Designing an antibody Fv against the Dokdonia divalent cation tolerance protein

Target sequence: MMLLNVVAHSAAQAREITIYLLENKFVAQASIGEKELYELNSDHELQGSKQYVIKGISKALLFDTINKKLRKKYQKRMPTLFAEPLIYMDFEQNKEFLERIVKV

Starting Fv, numbered sequentially along each chain: VH: EVKLLESGGGLVQPGGSQKLSCAASGFTVNDYAMSWVRQAPGKGLEWIGEIYDYSDDTNYTPSLKDKFIISRDNAKNTLYLQMSKVRSEDTALYYCARQFFNYMDYWGQGTTLTVSS VL: DIVMTQAAFSNPVTLGTSASISCRSSKSLEDDDGFQDLYWYLQKPGQSPQLLIYQLSKLHSGVPDRFSSSGSGTDFTLRISRVEAEDVGVYYCAQDYDQPRTFGGGTKLEIK

The two are predicted to dock like this:
Amino acid sequence: MMLLNVVAHSAAQAREITIYLLENKFVAQASIGEKELYELNSDHELQGSKQYVIKGISKALLFDTINKKLRKKYQKRMPTLFAEPLIYMDFEQNKEFLERIVKV
Amino acid sequence: EVKLLESGGGLVQPGGSQKLSCAASGFTVNDYAMSWVRQAPGKGLEWIGEIYDYSDDTNYTPSLKDKFIISRDNAKNTLYLQMSKVRSEDTALYYCARQFFNYMDYWGQGTTLTVSS
Amino acid sequence: DIVMTQAAFSNPVTLGTSASISCRSSKSLEDDDGFQDLYWYLQKPGQSPQLLIYQLSKLHSGVPDRFSSSGSGTDFTLRISRVEAEDVGVYYCAQDYDQPRTFGGGTKLEIK
Repeated sequence: MMLLNVVAHSAAQAREITIYLLENKFVAQASIGEKELYELNSDHELQGSKQYVIKGISKALLFDTINKKLRKKYQKRMPTLFAEPLIYMDFEQNKEFLERIVKV
Repeated sequence: EVKLLESGGGLVQPGGSQKLSCAASGFTVNDYAMSWVRQAPGKGLEWIGEIYDYSDDTNYTPSLKDKFIISRDNAKNTLYLQMSKVRSEDTALYYCARQFFNYMDYWGQGTTLTVSS
Repeated sequence: DIVMTQAAFSNPVTLGTSASISCRSSKSLEDDDGFQDLYWYLQKPGQSPQLLIYQLSKLHSGVPDRFSSSGSGTDFTLRISRVEAEDVGVYYCAQDYDQPRTFGGGTKLEIK
């Protein structure tokens, strides 16, 4: 099992991706969080921007499929996409989540 | 309520230029990829091109690439289609459509462009 | 470009019976993962197009479940069970597998 992470550029992109992932059963559930990303600008000043982070519970074998689908849609506008391994999960919740994710 | 209203059609001379507008309400035009689609009289639908959400990147049907320019004005919440060197073949009903991922979920009513022959 | 082919007219149908509309693509629309980027739009008389079905078989919000779509590779079928008077119009299949997006020529559904 993996925790899929998608860092979207806008709330609208985050909503669109979340609905797409859920409708295709690429994730069992997803959350959207807002974060502030801080970087130094060319004047060495701290510059913040708002980011929208989608976290979805999925199967690790689906990562390449999801990557291809999002890359095809967004191209230059591709959000940041990565996954974290879920080493352990409650066994009842694991069973429930696997039922909601497309079989691979 | 999502609504799209096209305008700026009418009669134009061959070789002329025209700019069509698509006023959006019920959503922010910059938050969605938007398409233009046309329908010649008695014919089917032809996808012209799109402008992507949050950026000004555009993509066109290759045979139409140099004829059309898609743009938007976020302050007016309005999408545009600029046409150049129009010909009689460009006579059509022109629709704007909102995209959701890779399909067009809401369409305007269309505006008719007629190129005099 | 992927060419989408439809007959211009369906066989006329009696209200309350079923109808089928065929669509053929010049190239397989099935990706490596078995997903197919086939779409169906309806244009009712005097109206703009409306989305019916996306991703081969998924009904758009508000579309009655008497509409269904199936197919694979290059051959696709829209089925309408219990045809109603409001179903009259032109049905377009469309693809988003390769750029540019392309539509079929449209199939007019006729009622006897």

All structures and changes in binding here come from computation, not measurement.

1. Problem: Heavy Ala33 grazes target Lys73, heavy Tyr52 rests against target Arg77, and light Tyr97 makes a backbone hydrogen bond to target Lys72. Should heavy Ala33 to Asp, heavy Tyr52 to Leu and light Tyr97 to Phe together weaken binding? Solution: No, predicted binding improves, and this mutant becomes the parent sequence. Leu52 and Phe97 keep the old contacts, while Asp33 forms salt bridges with target Lys73 and Arg77. That pairing plausibly outweighs bonds lost from light Asp32 and Asp96, though no substitution is isolated.

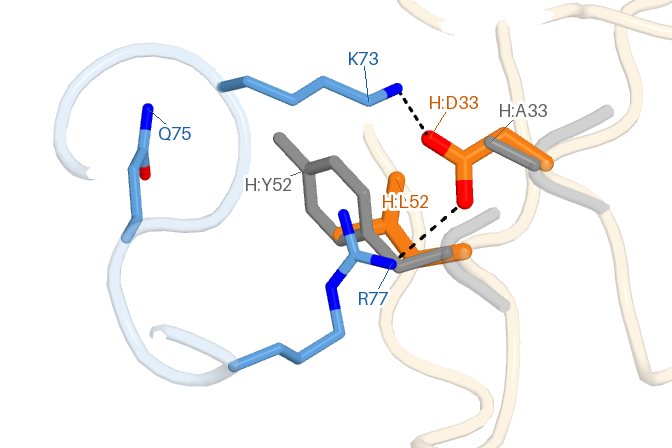
Heavy Tyr52 to Leu and Ala33 to Asp near target Lys73, Gln75 and Arg77, with old side chains gray, new ones orange and target residues blue. Here and below, any dashes link polar atoms that lie close in one sampled model; the text goes by what most predictions agree on, which may be fewer bonds.

2. Problem: Heavy Asp31 touches target Ala12, heavy Asp33 pairs with target Lys73 and Arg77, and heavy Phe100 lies against target Glu16 and Ile19. What follows from heavy Asp31 to Val, Asp33 to Ser and Phe100 to Val? Solution: Predicted binding is severely impaired, and no reliable complex emerges. Removing charge and aromatic bulk together probably strips away too much.

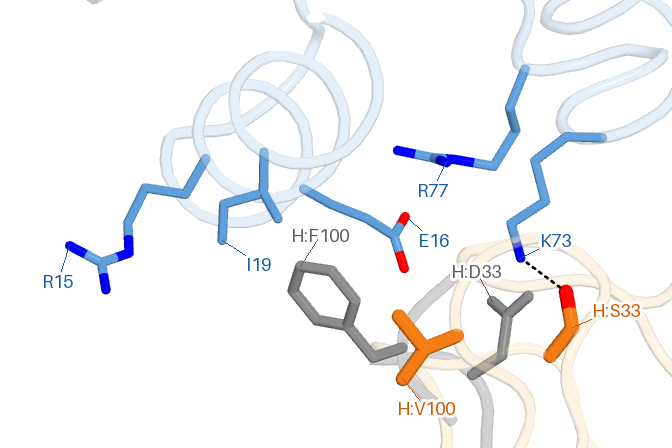
Heavy Asp33 to Ser and Phe100 to Val near target Glu16, Ile19, Lys73 and Arg77.

3. Problem: Heavy Asp53 pairs with target Arg77, light Phe35 contacts target Phe26 and Lys69, and light framework Tyr54 hydrogen-bonds to target Glu23. Is combining heavy Asp53 to Glu, light Phe35 to Val and light Tyr54 to Trp a gain or a loss? Solution: A predicted loss. Glu53 keeps the salt bridge and reaches target His9, but Val35 misses Phe26, and Trp54 and light Lys58 lose hydrogen bonds. The light-chain losses may dominate.

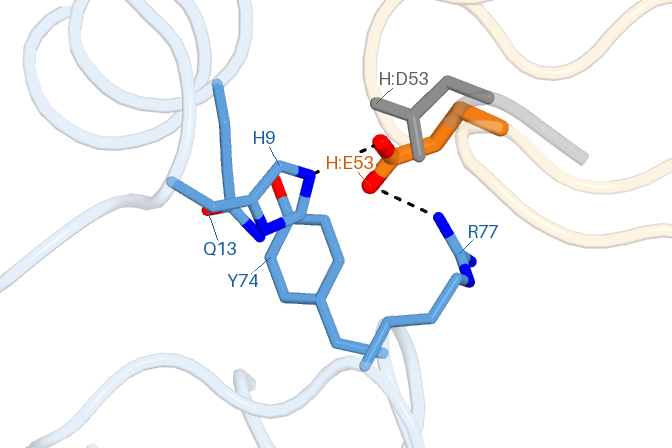
Heavy Asp53 to Glu near target His9, Gln13 and Arg77.

4. Problem: Heavy Phe100, in CDR-H3, covers Glu16 and Ile19 on a target helix. How does affinity respond to heavy Phe100 to Leu? Solution: Predicted affinity falls. Leucine retains Ile19 but leaves Glu16, and light-chain hydrogen bonds to target Glu23 disappear. The broader ring seems to fit this surface better.

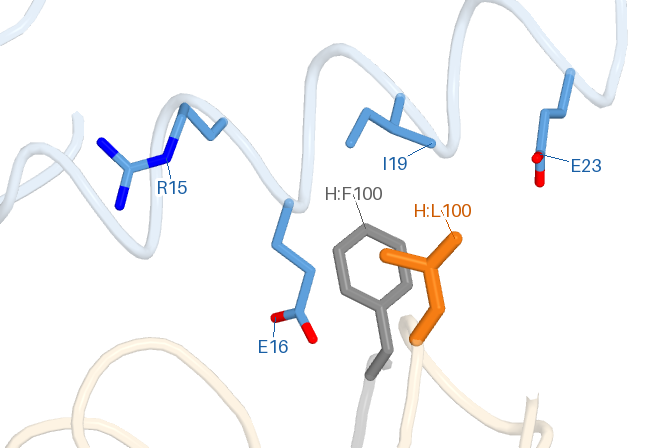
Heavy Phe100 to Leu near target Glu16, Ile19 and Glu23.

5. Problem: Heavy Asp53, in CDR-H2, forms a salt bridge with Arg77 in a target loop. How does heavy Asp53 to Gln look for binding? Solution: Unremarkable, with predicted binding about unchanged, so the parent sequence stays. Glutamine simply rests against Arg77. The salt bridge appears dispensable, perhaps because heavy Asp33 also pairs with that arginine.

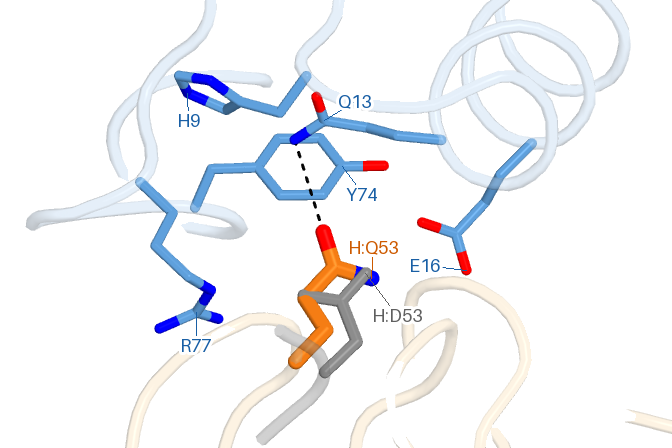
Heavy Asp53 to Gln near target His9, Glu16 and Arg77.

6. Problem: Heavy Phe101 nestles among target Glu16, Tyr20, Leu70, Lys73 and Tyr74, with backbone hydrogen bonds to Glu16 and Lys73. Should heavy Phe101 to Asp bind worse than the parent sequence? Solution: Yes, far worse in the prediction, which finds no dependable binding position. Aspartate would leave a largely hydrophobic pocket unfilled and put negative charge near Glu16, so the ring is probably an anchor.

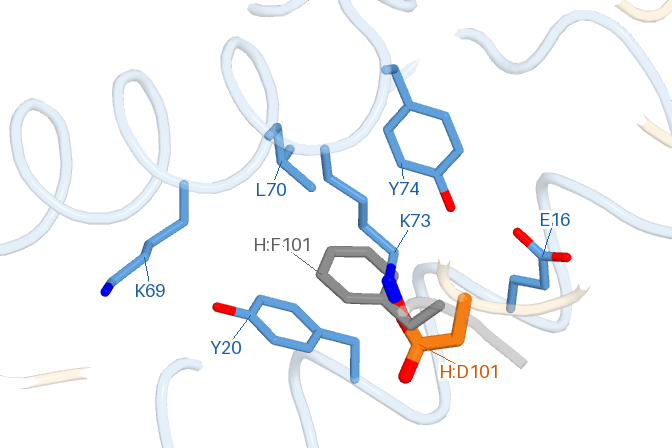
Heavy Phe101 to Asp near target Glu16, Tyr20, Leu70, Lys73 and Tyr74.

7. Problem: Heavy Leu52 lies against target Arg77. What is the outcome of heavy Leu52 to Tyr, which restores the starting residue? Solution: Predicted binding improves, giving a new parent sequence. Tyrosine touches the same arginine, and its ring may suit the flat, charged guanidinium group better. The first mutant therefore probably gained despite its leucine.

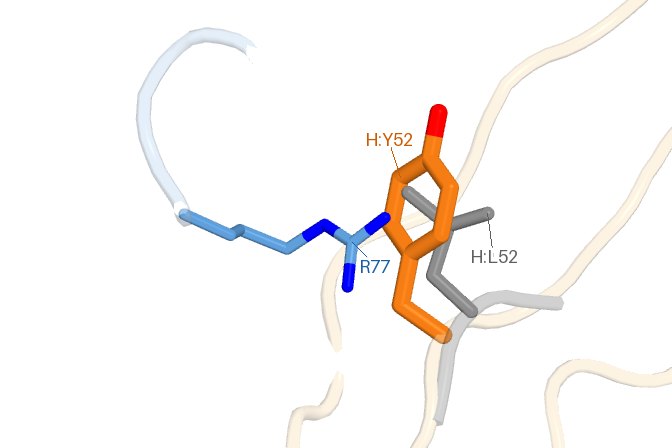
Heavy Leu52 to Tyr beside target Arg77.

8. Problem: Heavy Tyr52 contacts target Arg77, while target Lys72 receives a salt bridge from light Asp37 and a backbone hydrogen bond from light Phe97. Do heavy Tyr52 to Leu, light Asp37 to Tyr and light Phe97 to Leu amount to a gain or a loss? Solution: Seemingly a loss, as modelled. Both leucines keep their contacts, but Tyr37 offers packing in place of charge pairing. Leu52 alone is already less favored, so the light-chain substitutions are hard to judge.

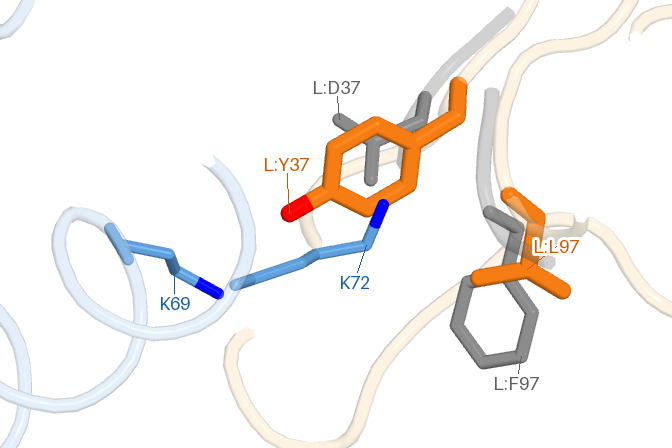
Light Asp37 to Tyr and Phe97 to Leu near target Lys69 and Lys72.

9. Problem: Heavy Asp31, in CDR-H1, sits against target Ala12. What happens to affinity with heavy Asp31 to Tyr? Solution: Predicted affinity falls sharply. Tyrosine only brushes Ala12, hydrogen bonds to target His9 and Glu23 vanish, and heavy Asp33 lies near the like-charged target Glu16. The bulky ring may shift the Fv, though the contacts do not fully explain so large a drop.

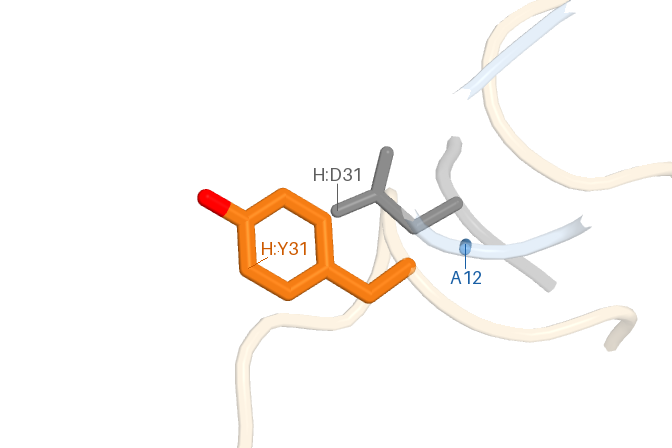
Heavy Asp31 to Tyr beside target Ala12.

10. Problem: Heavy Gln99 makes glancing contact with target Lys73. How does heavy Gln99 to Glu look? Solution: Predicted binding is about the same, and the substitution is not kept. Glutamate forms a salt bridge with Lys73, but heavy Asp33 already pairs with that lysine, so the gain may merely offset the cost of shedding water.

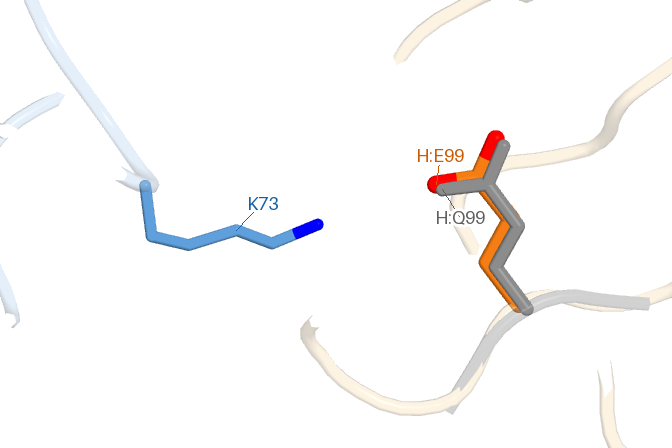
Heavy Gln99 to Glu beside target Lys73.

11. Problem: Light Asp32 and Asp96 skim target Lys68 and Lys72 respectively, and light Phe35 contacts target Phe26 and Lys69. Should light Asp32 to Tyr, Phe35 to Asp and Asp96 to Trp weaken binding? Solution: Yes, it is predicted to be much weaker. Tyr32 leans on Lys68, Trp96 scarcely meets Lys72, and Asp35 pairs with Lys69 but abandons Phe26. Light Asp33 also trades its bonds with target Thr65 and Lys68 for one with Lys69. Lost aromatic packing may contribute.

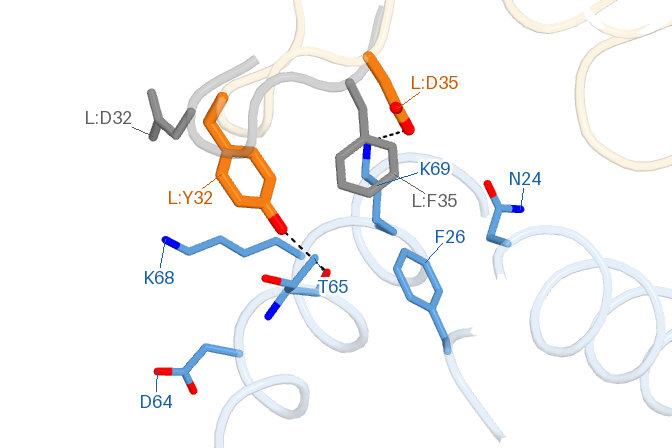
Light Phe35 to Asp and Asp32 to Tyr near target Phe26, Lys68 and Lys69.

12. Problem: Heavy Tyr52 contacts target Arg77, light Asp31 pairs with target Lys69, and light Phe35 touches target Phe26 and Lys69. What results from heavy Tyr52 to Arg, light Asp31 to Lys and light Phe35 to Arg? Solution: Predicted binding is greatly impaired, with no convincing docked arrangement. Each substitution puts positive charge where the target is already positive, making repulsion a likely cause.

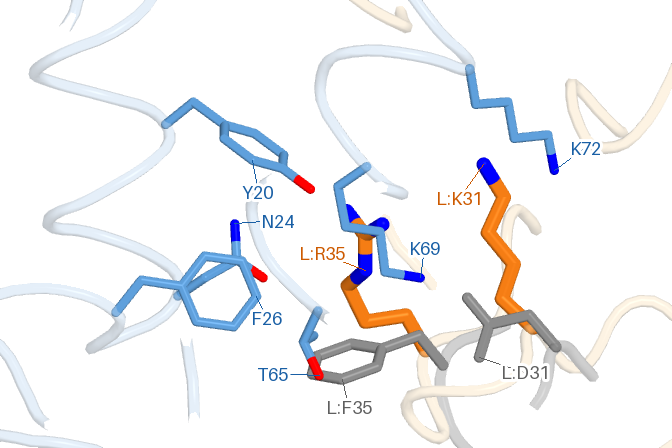
Light Phe35 to Arg and Asp31 to Lys, overlaid on the parent's pose, near target Phe26, Lys69 and Lys72.

13. Problem: Heavy Tyr52 touches target Arg77, heavy Asp53 bonds with target His9 and Arg77, and light Asp32 grazes target Lys68. Are heavy Tyr52 to Phe, heavy Asp53 to Glu and light Asp32 to Glu jointly a gain or a loss? Solution: A computed loss. Phe52 and Glu53 still engage Arg77, Glu53 swaps His9 for target Ser10 and Gln13, and Glu32 pairs with Lys68. Heavy Tyr54 leaves His9, but the contacts offer no clear explanation.

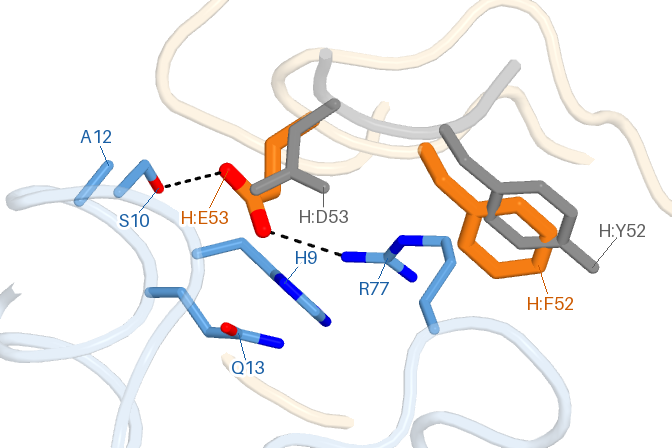
Heavy Asp53 to Glu and Tyr52 to Phe near target His9, Ser10, Gln13 and Arg77.

14. Problem: Heavy Tyr54 lies against target His9 and Ser10, while heavy Ser55 and Tyr103 have no consistent target contact. How does affinity change with heavy Tyr54 to Arg, Ser55 to Thr and Tyr103 to Arg? Solution: Predicted affinity rises, and this becomes the parent sequence. Arg54 preserves the loop contacts, Thr55 meets target Arg77, and Arg103 forms a salt bridge with target Glu23. Heavy Asn102 takes over hydrogen bonding to target Lys73 from heavy Phe101. Pairing with the acidic Glu23 plausibly helps, but the credit cannot be divided.

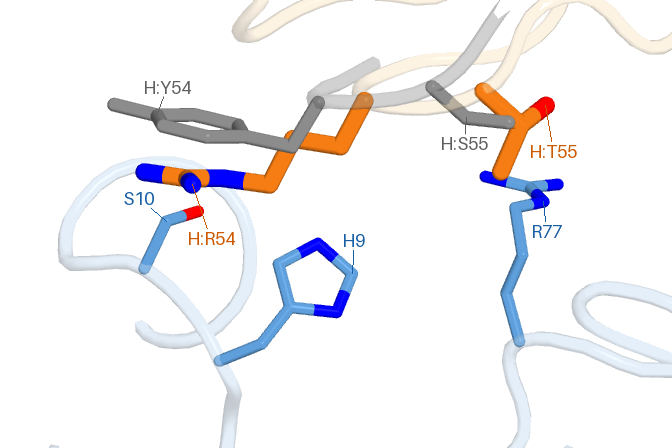
Heavy Tyr54 to Arg and Ser55 to Thr near target His9, Ser10 and Arg77.

15. Problem: Heavy Thr55 rests on target Arg77. How does heavy Thr55 to Tyr look? Solution: Predicted binding holds roughly steady, so threonine stays. Tyrosine also contacts Arg77, but heavy Asp33 loses its salt bridge there, which may cancel any benefit from the ring.

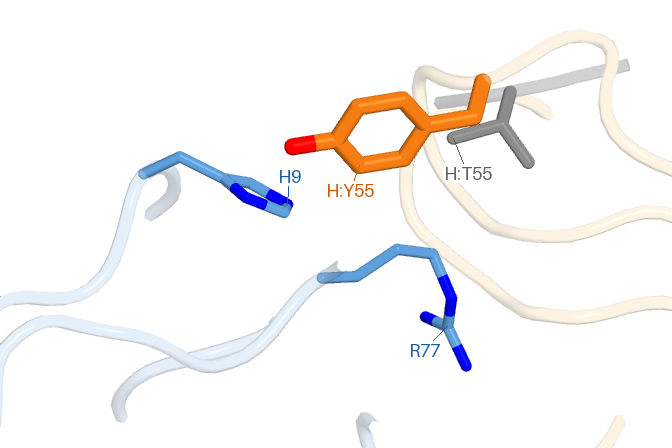
Heavy Thr55 to Tyr near target His9 and Arg77.

16. Problem: Heavy Asp31 touches target Ala12, heavy Arg54 covers target His9 and Ser10, and light Gln99 has no lasting contact. Should heavy Asp31 to Gln, heavy Arg54 to Gln and light Gln99 to Glu bind worse? Solution: Yes, worse than the parent sequence by prediction. Gln31 keeps Ala12, but Gln54 hardly reaches the target and Glu99 only skims target Gln75. Heavy Asp53 and Thr55 also lose contacts, suggesting a looser CDR-H2.

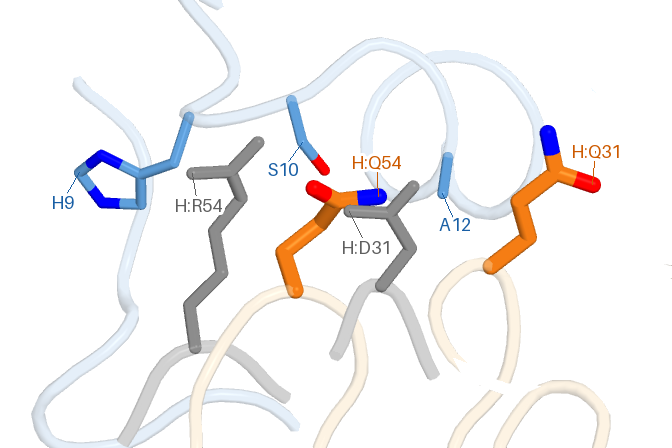
Heavy Arg54 to Gln and Asp31 to Gln near target His9, Ser10 and Ala12.

The best design is mutant 14, predicted to bind far better than the start. It differs by heavy Asp33, Arg54, Thr55 and Arg103 and light Phe97.

Final sequence: VH: EVKLLESGGGLVQPGGSQKLSCAASGFTVNDYDMSWVRQAPGKGLEWIGEIYDRTDDTNYTPSLKDKFIISRDNAKNTLYLQMSKVRSEDTALYYCARQFFNRMDYWGQGTTLTVSS VL: DIVMTQAAFSNPVTLGTSASISCRSSKSLEDDDGFQDLYWYLQKPGQSPQLLIYQLSKLHSGVPDRFSSSGSGTDFTLRISRVEAEDVGVYYCAQDFDQPRTFGGGTKLEIK

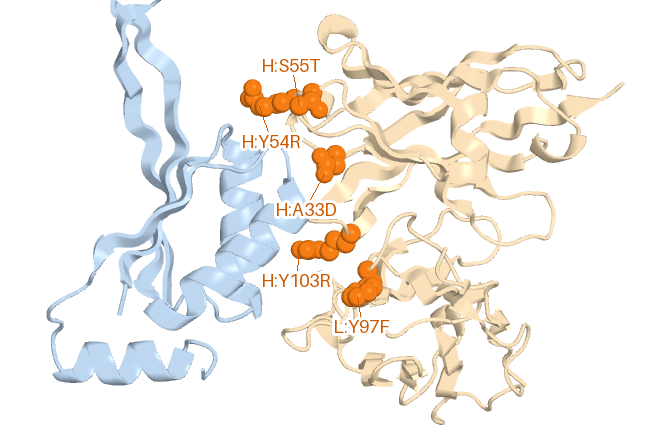
The final complex, with the target pale blue, the binder pale orange and side chains that differ from the start as orange spheres.

The predictions favor an aromatic core: heavy Phe101 among target Tyr20, Leu70 and Tyr74, heavy Phe100 across target Glu16 and Ile19, and heavy Tyr52 against target Arg77. Light Phe35 beside target Phe26 also seems worth keeping, although it changes only alongside other substitutions.

Around that core, they favor complementary charge, on evidence from combined substitutions: heavy Asp33 facing target Lys73 and Arg77, light Asp31 and Asp33 facing the target's Lys68 and Lys69 patch, and heavy Arg103 facing target Glu23. Heavy 53 tolerates Gln, heavy 55 Tyr and heavy 99 Glu, so a salt bridge does not automatically raise predicted affinity. The predictions argue against replacing the core rings with smaller or charged side chains, putting a bulky ring at heavy 31, and pointing positive charge at the target's lysines and Arg77.